# Designing a minibinder for a rose leucine-rich repeat domain

The target is a putative leucine-rich repeat domain from an L domain-containing protein of Rosa chinensis.

Target sequence: MRFCENLETIPSSDKLTSLRSLEIRGCNKLTCLPNGLPASSQSCNLTRLKELTIGPFCEELDAFPAFQAIPQLESLKIYGWRKLKSLPEQIQHLPSLRHMKILGFHGVEAIPEWLGNLASLEDLTIQGCASLKYLPSVEAMQRLTKLKEIDIIGCPLLEERCTEESGPELHKIRHLPFIKIGDTRIEN

Starting binder sequence: NRRRKMSLEQVDEFIDIYRGAAEQRGDVEFFMDILADMLKLLPDYLSDEAKEEIRKAGEEFLKEHQ

Structure prediction before any mutation:
Amino acid sequence: MRFCENLETIPSSDKLTSLRSLEIRGCNKLTCLPNGLPASSQSCNLTRLKELTIGPFCEELDAFPAFQAIPQLESLKIYGWRKLKSLPEQIQHLPSLRHMKILGFHGVEAIPEWLGNLASLEDLTIQGCASLKYLPSVEAMQRLTKLKEIDIIGCPLLEERCTEESGPELHKIRHLPFIKIGDTRIEN
Amino acid sequence: NRRRKMSLEQVDEFIDIYRGAAEQRGDVEFFMDILADMLKLLPDYLSDEAKEEIRKAGEEFLKEHQ
């Protein structure tokens, strides 16, 4: 199911309760999730939602979707663009998130420390984040006890900082079983 | 010094997502800025075929929205 920026509400219906995959494009004001609807303000109608694709966001968000309303979500793909300087902190509240792809946040310079709160995370892909220089602290990365794989592509500044010769970012992820950074593959 | 390149499928997905958002907003400059950023900031991650697809997408979008 796809929603666009002009959609003010998502109708409450039993069709939403069967939805496994949702794509929301260009919705900077996504008050239409269960939080924003009178009929569903206190409950999540997306009880079977496993996969969410959302973005691109065209400006910094005044309000972000209440991800607390979709606690069963396992996979998130989120698109940004160069004018967005931060990742939405609401992502940290997804307790079942196993797979996350962060794509096209050209203006983000650092992955935030709250990444370490994603206790179920198994795979992380960071793609096309041209200004990205910093991963979270080694302490935050070590809290991700289920994280098996990180894939970093199209992030030239972070890739440069992940070499022993160029900077200190590699040690933050050196413990992971599978690491892909540009052409480099590290298996532990 | 070969760099791992984005697959054509990954590039097509980027283009499609951003084209859809730009069409919805009626914002030609937004789409063209995204495409220019891909070409300017990530050239080593794009095959020649991917670069051509990006250029074609921009040309087609401009023609449709002039």

All structures and outcomes here come from computational prediction, and none has been tested experimentally.

## 1. L42P

L42P is predicted to be harmful. In the starting binder, L42 sits in the loop after helix 2 and rests against the target's A130 and G154, small residues that leave room for a hydrophobic side chain. The mutant cannot be placed reliably on the target. Proline has less reach than leucine and constrains the backbone, so it may spoil both the contact and the shape of the loop. We keep leucine.

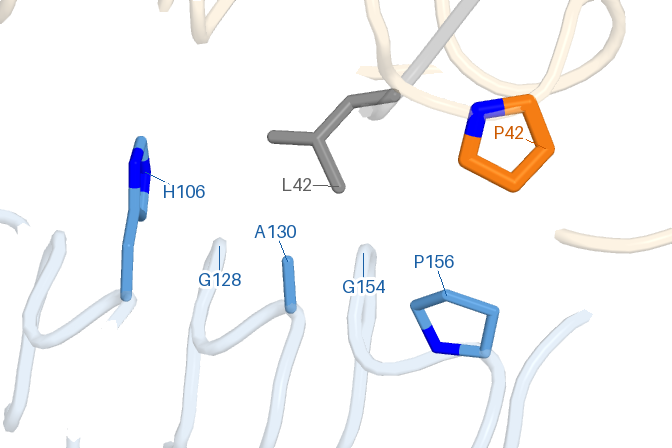
L42P laid onto the earlier design's pose near target A130, G154 and P156, with the old side chain gray, the new one orange and target residues blue. Throughout, dashed lines are the polar contacts of just the one model drawn; a bond that most other predictions lack is treated as absent in the text.

## 2. E13G + I17D + Q24F + L42V

This mutant ranks worse than the starting design, which stays in place. Three of the mutations fall in helix 1. There, E13 forms a salt bridge with target K77 and a hydrogen bond with Y79, I17 lies against target R25, P56 and Y79, and Q24 hydrogen-bonds to the backbone of target E5.

The mutant has no dependable binding geometry. Glycine deletes a charged side chain, aspartate puts charge into a largely nonpolar contact, phenylalanine cannot make glutamine's hydrogen bond, and valine shortens the loop's leucine. Any of these could contribute.

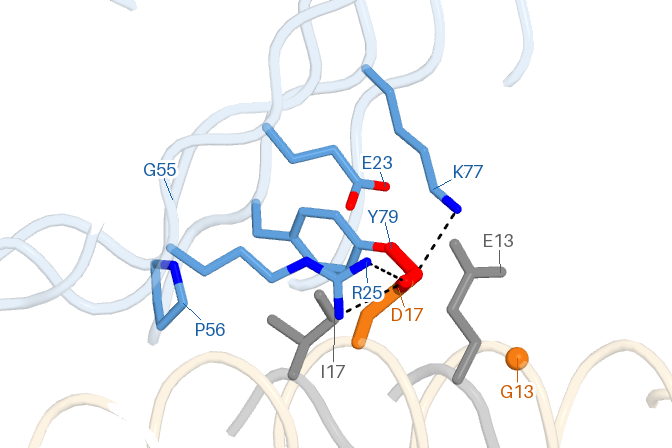
I17D and E13G, shown with target R25, P56, K77 and Y79.

## 3. Y45R

Predicted affinity is lower with Y45R, and the mutation is dropped. The binder's Y45, in the same loop as L42, lies over target G154 and P156 and hydrogen-bonds to E159. Arginine might seem a natural partner for that glutamate, yet the model finds no convincing placement for the mutant. An opposite charge apparently cannot replace a flat ring with a hydroxyl at its tip.

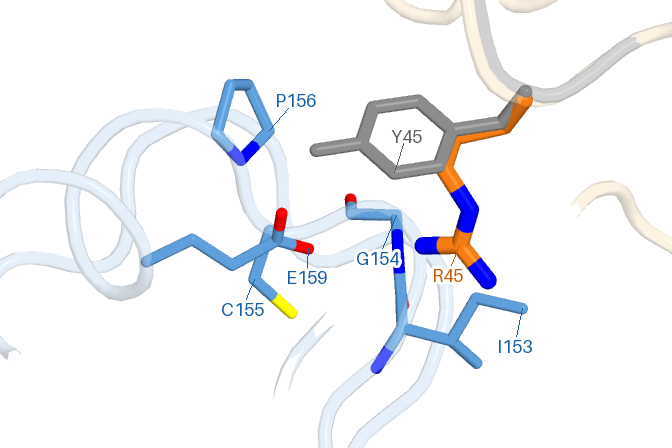
Y45R laid onto the earlier design's pose, beside target G154, P156 and E159.

## 4. R25M

R25M is computed to be favorable and gives a new best design. The binder's R25, in helix 1, touches target C58, and methionine does the same. The mutation removes a positive charge while keeping a long, flexible side chain, but the unchanged contact does not explain the gain.

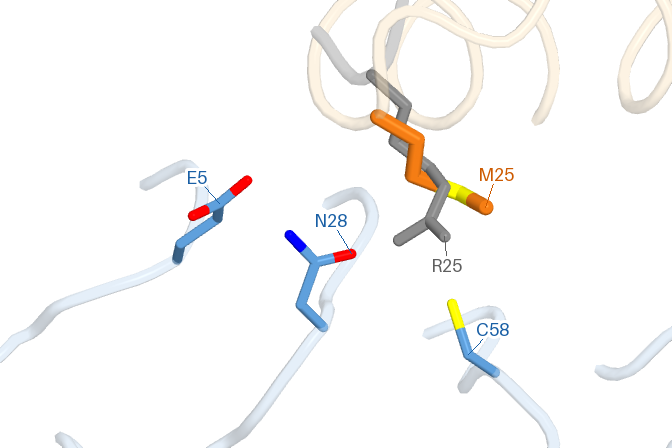
The binder's R25M mutation, with target E5, N28 and C58.

## 5. R3Y + L42N + R55K + K63E

This combination ranks far worse than the best design so far and is discarded. Binder R3, in the N-terminal loop, had a salt bridge with target E159, which tyrosine cannot form. L42 covered target G128, A130 and G154, a patch that seems poorly suited to a polar asparagine. R55 and K63, in helix 3, had no consistent contact with the target.

The mutant's position on the target is uncertain. The mutations at 3 and 42 are the likelier culprits, though their effects cannot be separated from the others.

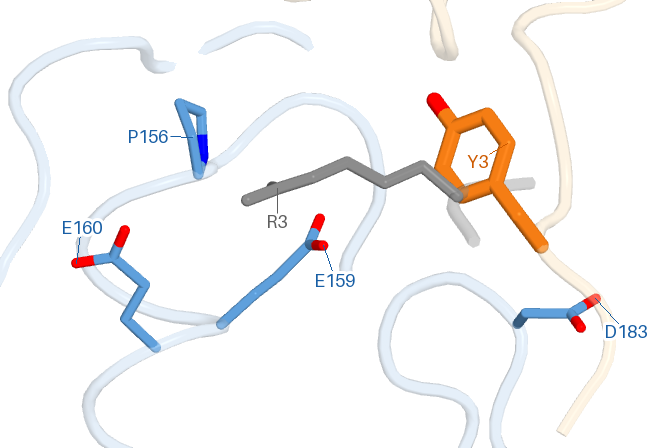
R3Y laid onto the earlier design's pose, near target E159, E160 and D183.

## 6. I17F

With I17F, predicted affinity is higher, and the mutation is carried forward. Isoleucine, in the middle of helix 1, reached target R25 and Y79. Phenylalanine keeps those partners and extends to E23, T53, I54 and G55. The broad ring probably covers a stretch of the target's strands that the smaller side chain left open.

Its neighbors adjust too. Binder Y18 picks up target Y79, A21 shifts from target P56 to R25, and M25 moves from target C58 to G26.

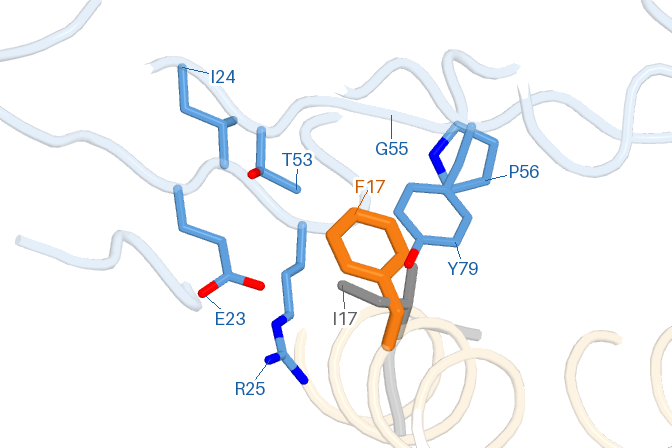
I17F among target E23, R25, T53, G55 and Y79.

## 7. Y45F

Y45F is computed to be unfavorable, so tyrosine stays. Phenylalanine still lies against target G154, P156 and E159, but it loses the hydrogen bond to E159 and the contact with I153. Elsewhere, binder D16 loses a salt bridge with target R25, while binder R3 gains one with E160 and M25 gains a backbone hydrogen bond with N28. Since the only chemical change is removal of the hydroxyl, its bond to E159 very likely matters.

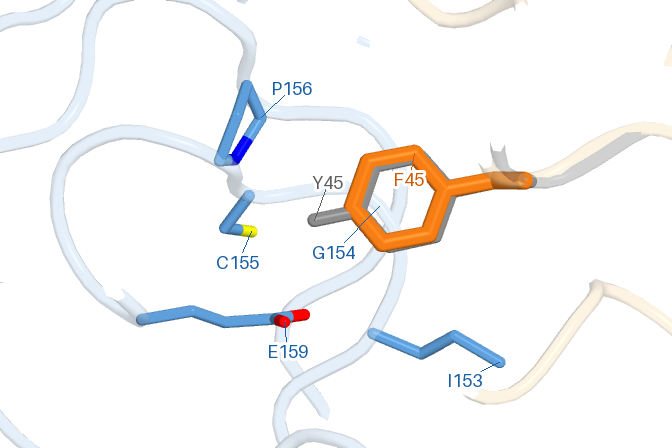
Y45F beside target I153, G154, P156 and E159.

## 8. M6F

M6F is predicted to be helpful and joins the best design so far. In the binder's N-terminal loop, methionine rested on target Q127 and I153. Phenylalanine retains both and reaches G154 as well. A rigid ring may cover this patch more effectively than a flexible chain, enough to outweigh the loss of a backbone hydrogen bond between binder R4 and target D183.

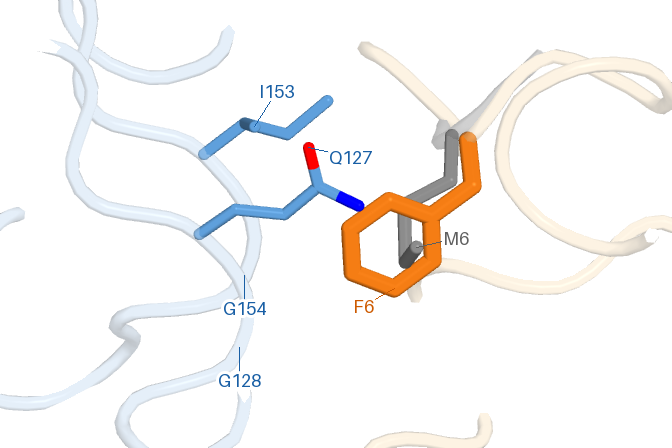
M6F with target Q127, G128, I153 and G154.

## 9. A21T

The A21T mutant ranks worse and is set aside. Alanine in helix 1 sat against both R25 and P56 of the target, whereas threonine keeps only P56. A new contact between binder D37 and target H106 does not make up the difference. Threonine is branched close to the backbone and less comfortable in a helix, so it may fit this close approach poorly.

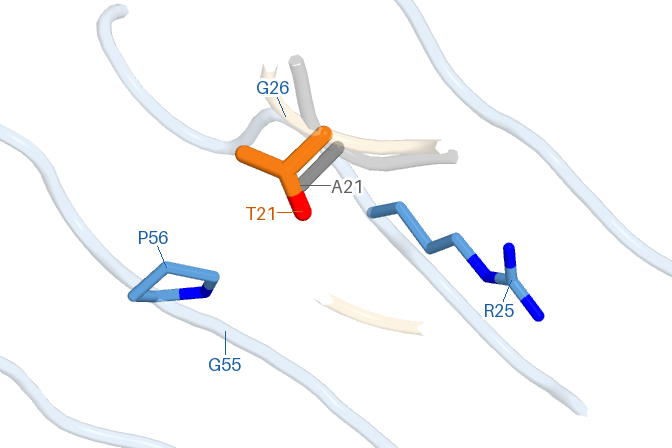
A21T near target R25, G26, G55 and P56.

## 10. Y45M

Predicted affinity is much lower with Y45M, and we again keep tyrosine. Methionine touches target G154 and P156 but gives up I153 and all contact with E159. Binder L42 also slips from target G154 to P156, and R4 loses a hydrogen bond to the backbone of target I152. Taken with the arginine and phenylalanine mutants, this suggests that the site wants both the ring and the hydroxyl.

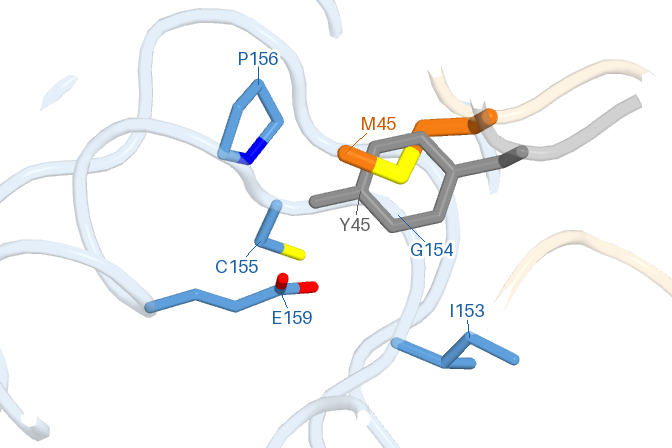
Y45M with target I153, G154, P156 and E159.

## 11. D12Q + F14Q + F17W + I34Q

Together these mutations are computed to be favorable, and all four are carried forward. Tryptophan at 17 keeps most of phenylalanine's partners, adds target I24, and hydrogen-bonds to the backbone of G55. Its indole offers both a wide face and an NH donor.

Also in helix 1, F14 had touched target G104, while Q14 only grazes Y79, L103 and Q127. Position 12 stays clear of the target with either residue. In helix 2, Q34 lies against target W81 as isoleucine did. W17 is the most plausible source of the gain, but no mutant tests it alone.

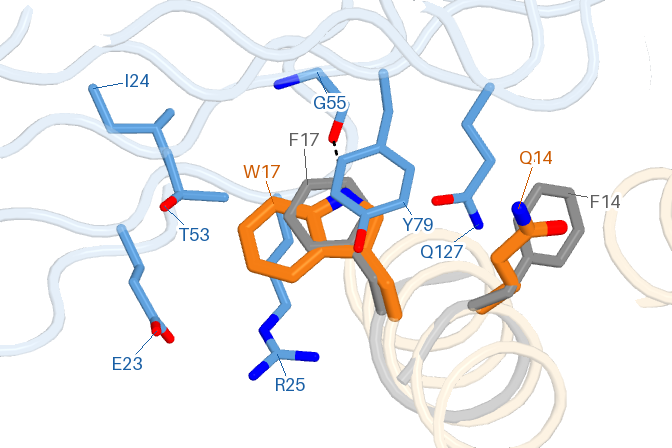
F17W and F14Q, with target E23, I24, R25, T53, G55, Y79 and Q127.

## 12. G20W

G20W is predicted to be very harmful and is not kept. Glycine in helix 1 only skimmed target R25. Tryptophan makes a fuller contact with that arginine, but binder A21 loses its own. Other contacts actually appear, including binder Q24 with target E5 and Y45 with I153, so the contacts alone do not account for so large a drop. One possibility is that the bulky ring crowds the spot where the helix comes close to the target.

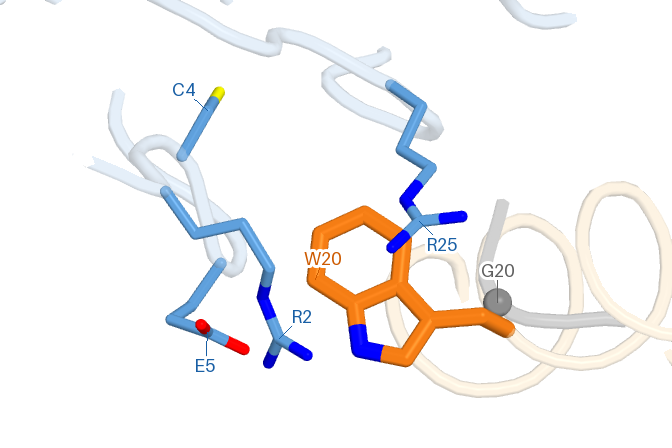
G20W near target R2, C4, E5 and R25.

## 13. R3K + Q10M + E13M + Y18S

This mutant ranks far worse, leaving the best design so far unchanged. Binder positions 3 and 10 have only glancing contacts before and after, near target E159 and near Q127 and I153, respectively.

The larger changes lie further along helix 1. E13M removes the salt bridge to target K77. Y18 lay against target P56 and Y79 and hydrogen-bonded to the backbone of G80, and the short serine holds none of these. Binder Q34 also loses target W81. The losses at 13 and 18 probably drive the result, although neither is isolated.

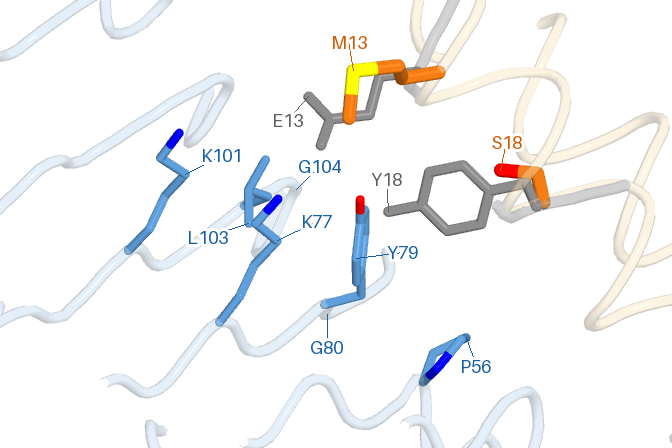
Y18S and E13M, with target P56, K77, Y79 and G80.

## 14. D16F

D16F is predicted to be harmless but brings no clear gain, so aspartate stays. In the best design so far, this helix 1 residue only brushes target R25. Phenylalanine settles against the arginine, as aromatic rings often do. The added contact may simply offset the loss of a negative charge near a positive one.

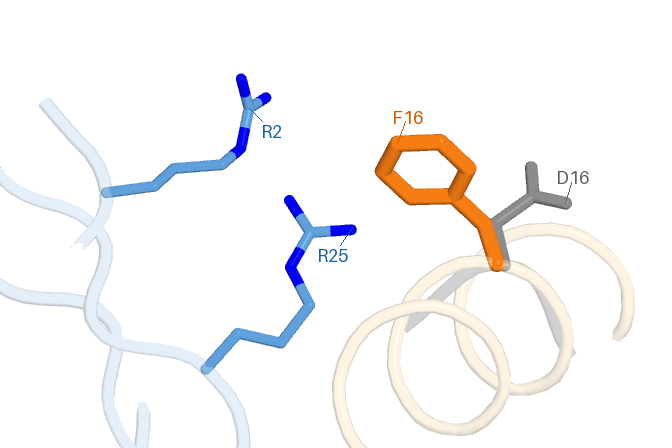
D16F beside target R2 and R25.

## 15. M25R

Restoring arginine with M25R leaves predicted affinity about the same, and methionine is retained. Binder M25 now rests on target N28. Arginine keeps that contact, adds a hydrogen bond to it, and touches G26. Methionine's earlier advantage therefore seems to depend on context, perhaps because this position no longer sits against target C58.

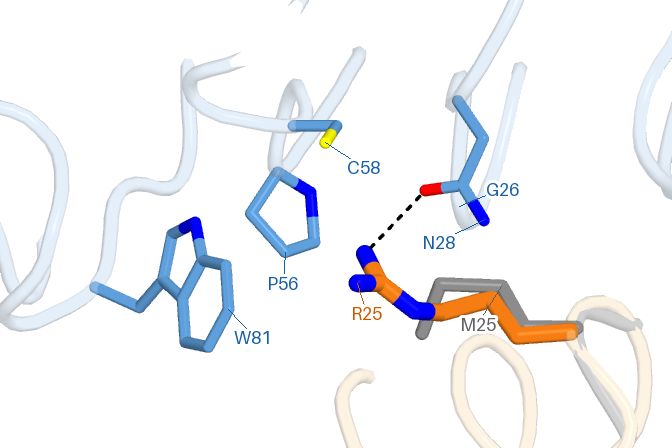
The binder's M25R mutation, with target G26, N28 and C58.

## The final design and what the target wants

The best design overall comes from mutant 11 and carries M6F + D12Q + F14Q + I17W + R25M + I34Q. It ranks far better than the start, and its interface is predicted with confidence.

Final binder sequence: NRRRKFSLEQVQEQIDWYRGAAEQMGDVEFFMDQLADMLKLLPDYLSDEAKEEIRKAGEEFLKEHQ

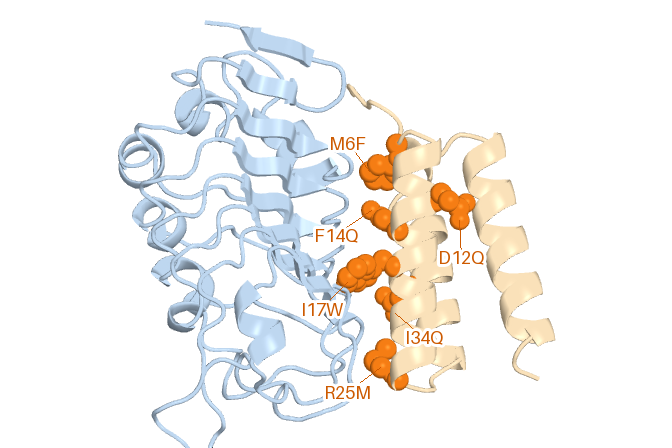
The whole final complex, with the target pale blue, the binder pale orange and side chains that differ from the start as orange spheres.

The predictions favor aromatic side chains at particular sites. Binder position 17 wants a large ring over the target's strands around E23, R25, T53 and Y79, and position 6 favors phenylalanine against Q127, I153 and G154. Position 45 prefers tyrosine to every replacement tried, with its ring on target P156 and its hydroxyl toward E159. Y18 appears to play a similar dual role at target P56, Y79 and G80, though it was changed only in combination.

Around these, the modelled interface uses binder F30 against target P56 and W81, and L41 and L42 around A130. Salt bridges link binder R4 to target D151, E13 to K77, and D37 to R82. Most of these residues were never mutated alone, so their individual worth is less certain.

The predictions argue against proline at binder position 42, threonine in place of A21, tryptophan in place of G20, and stripping the side chains at 13 and 18 of their charge and ring. Positions 16 and 25 look more tolerant. An added contact is not enough by itself: the clearest predicted gains from extra bulk come where a ring extends an existing hydrophobic contact.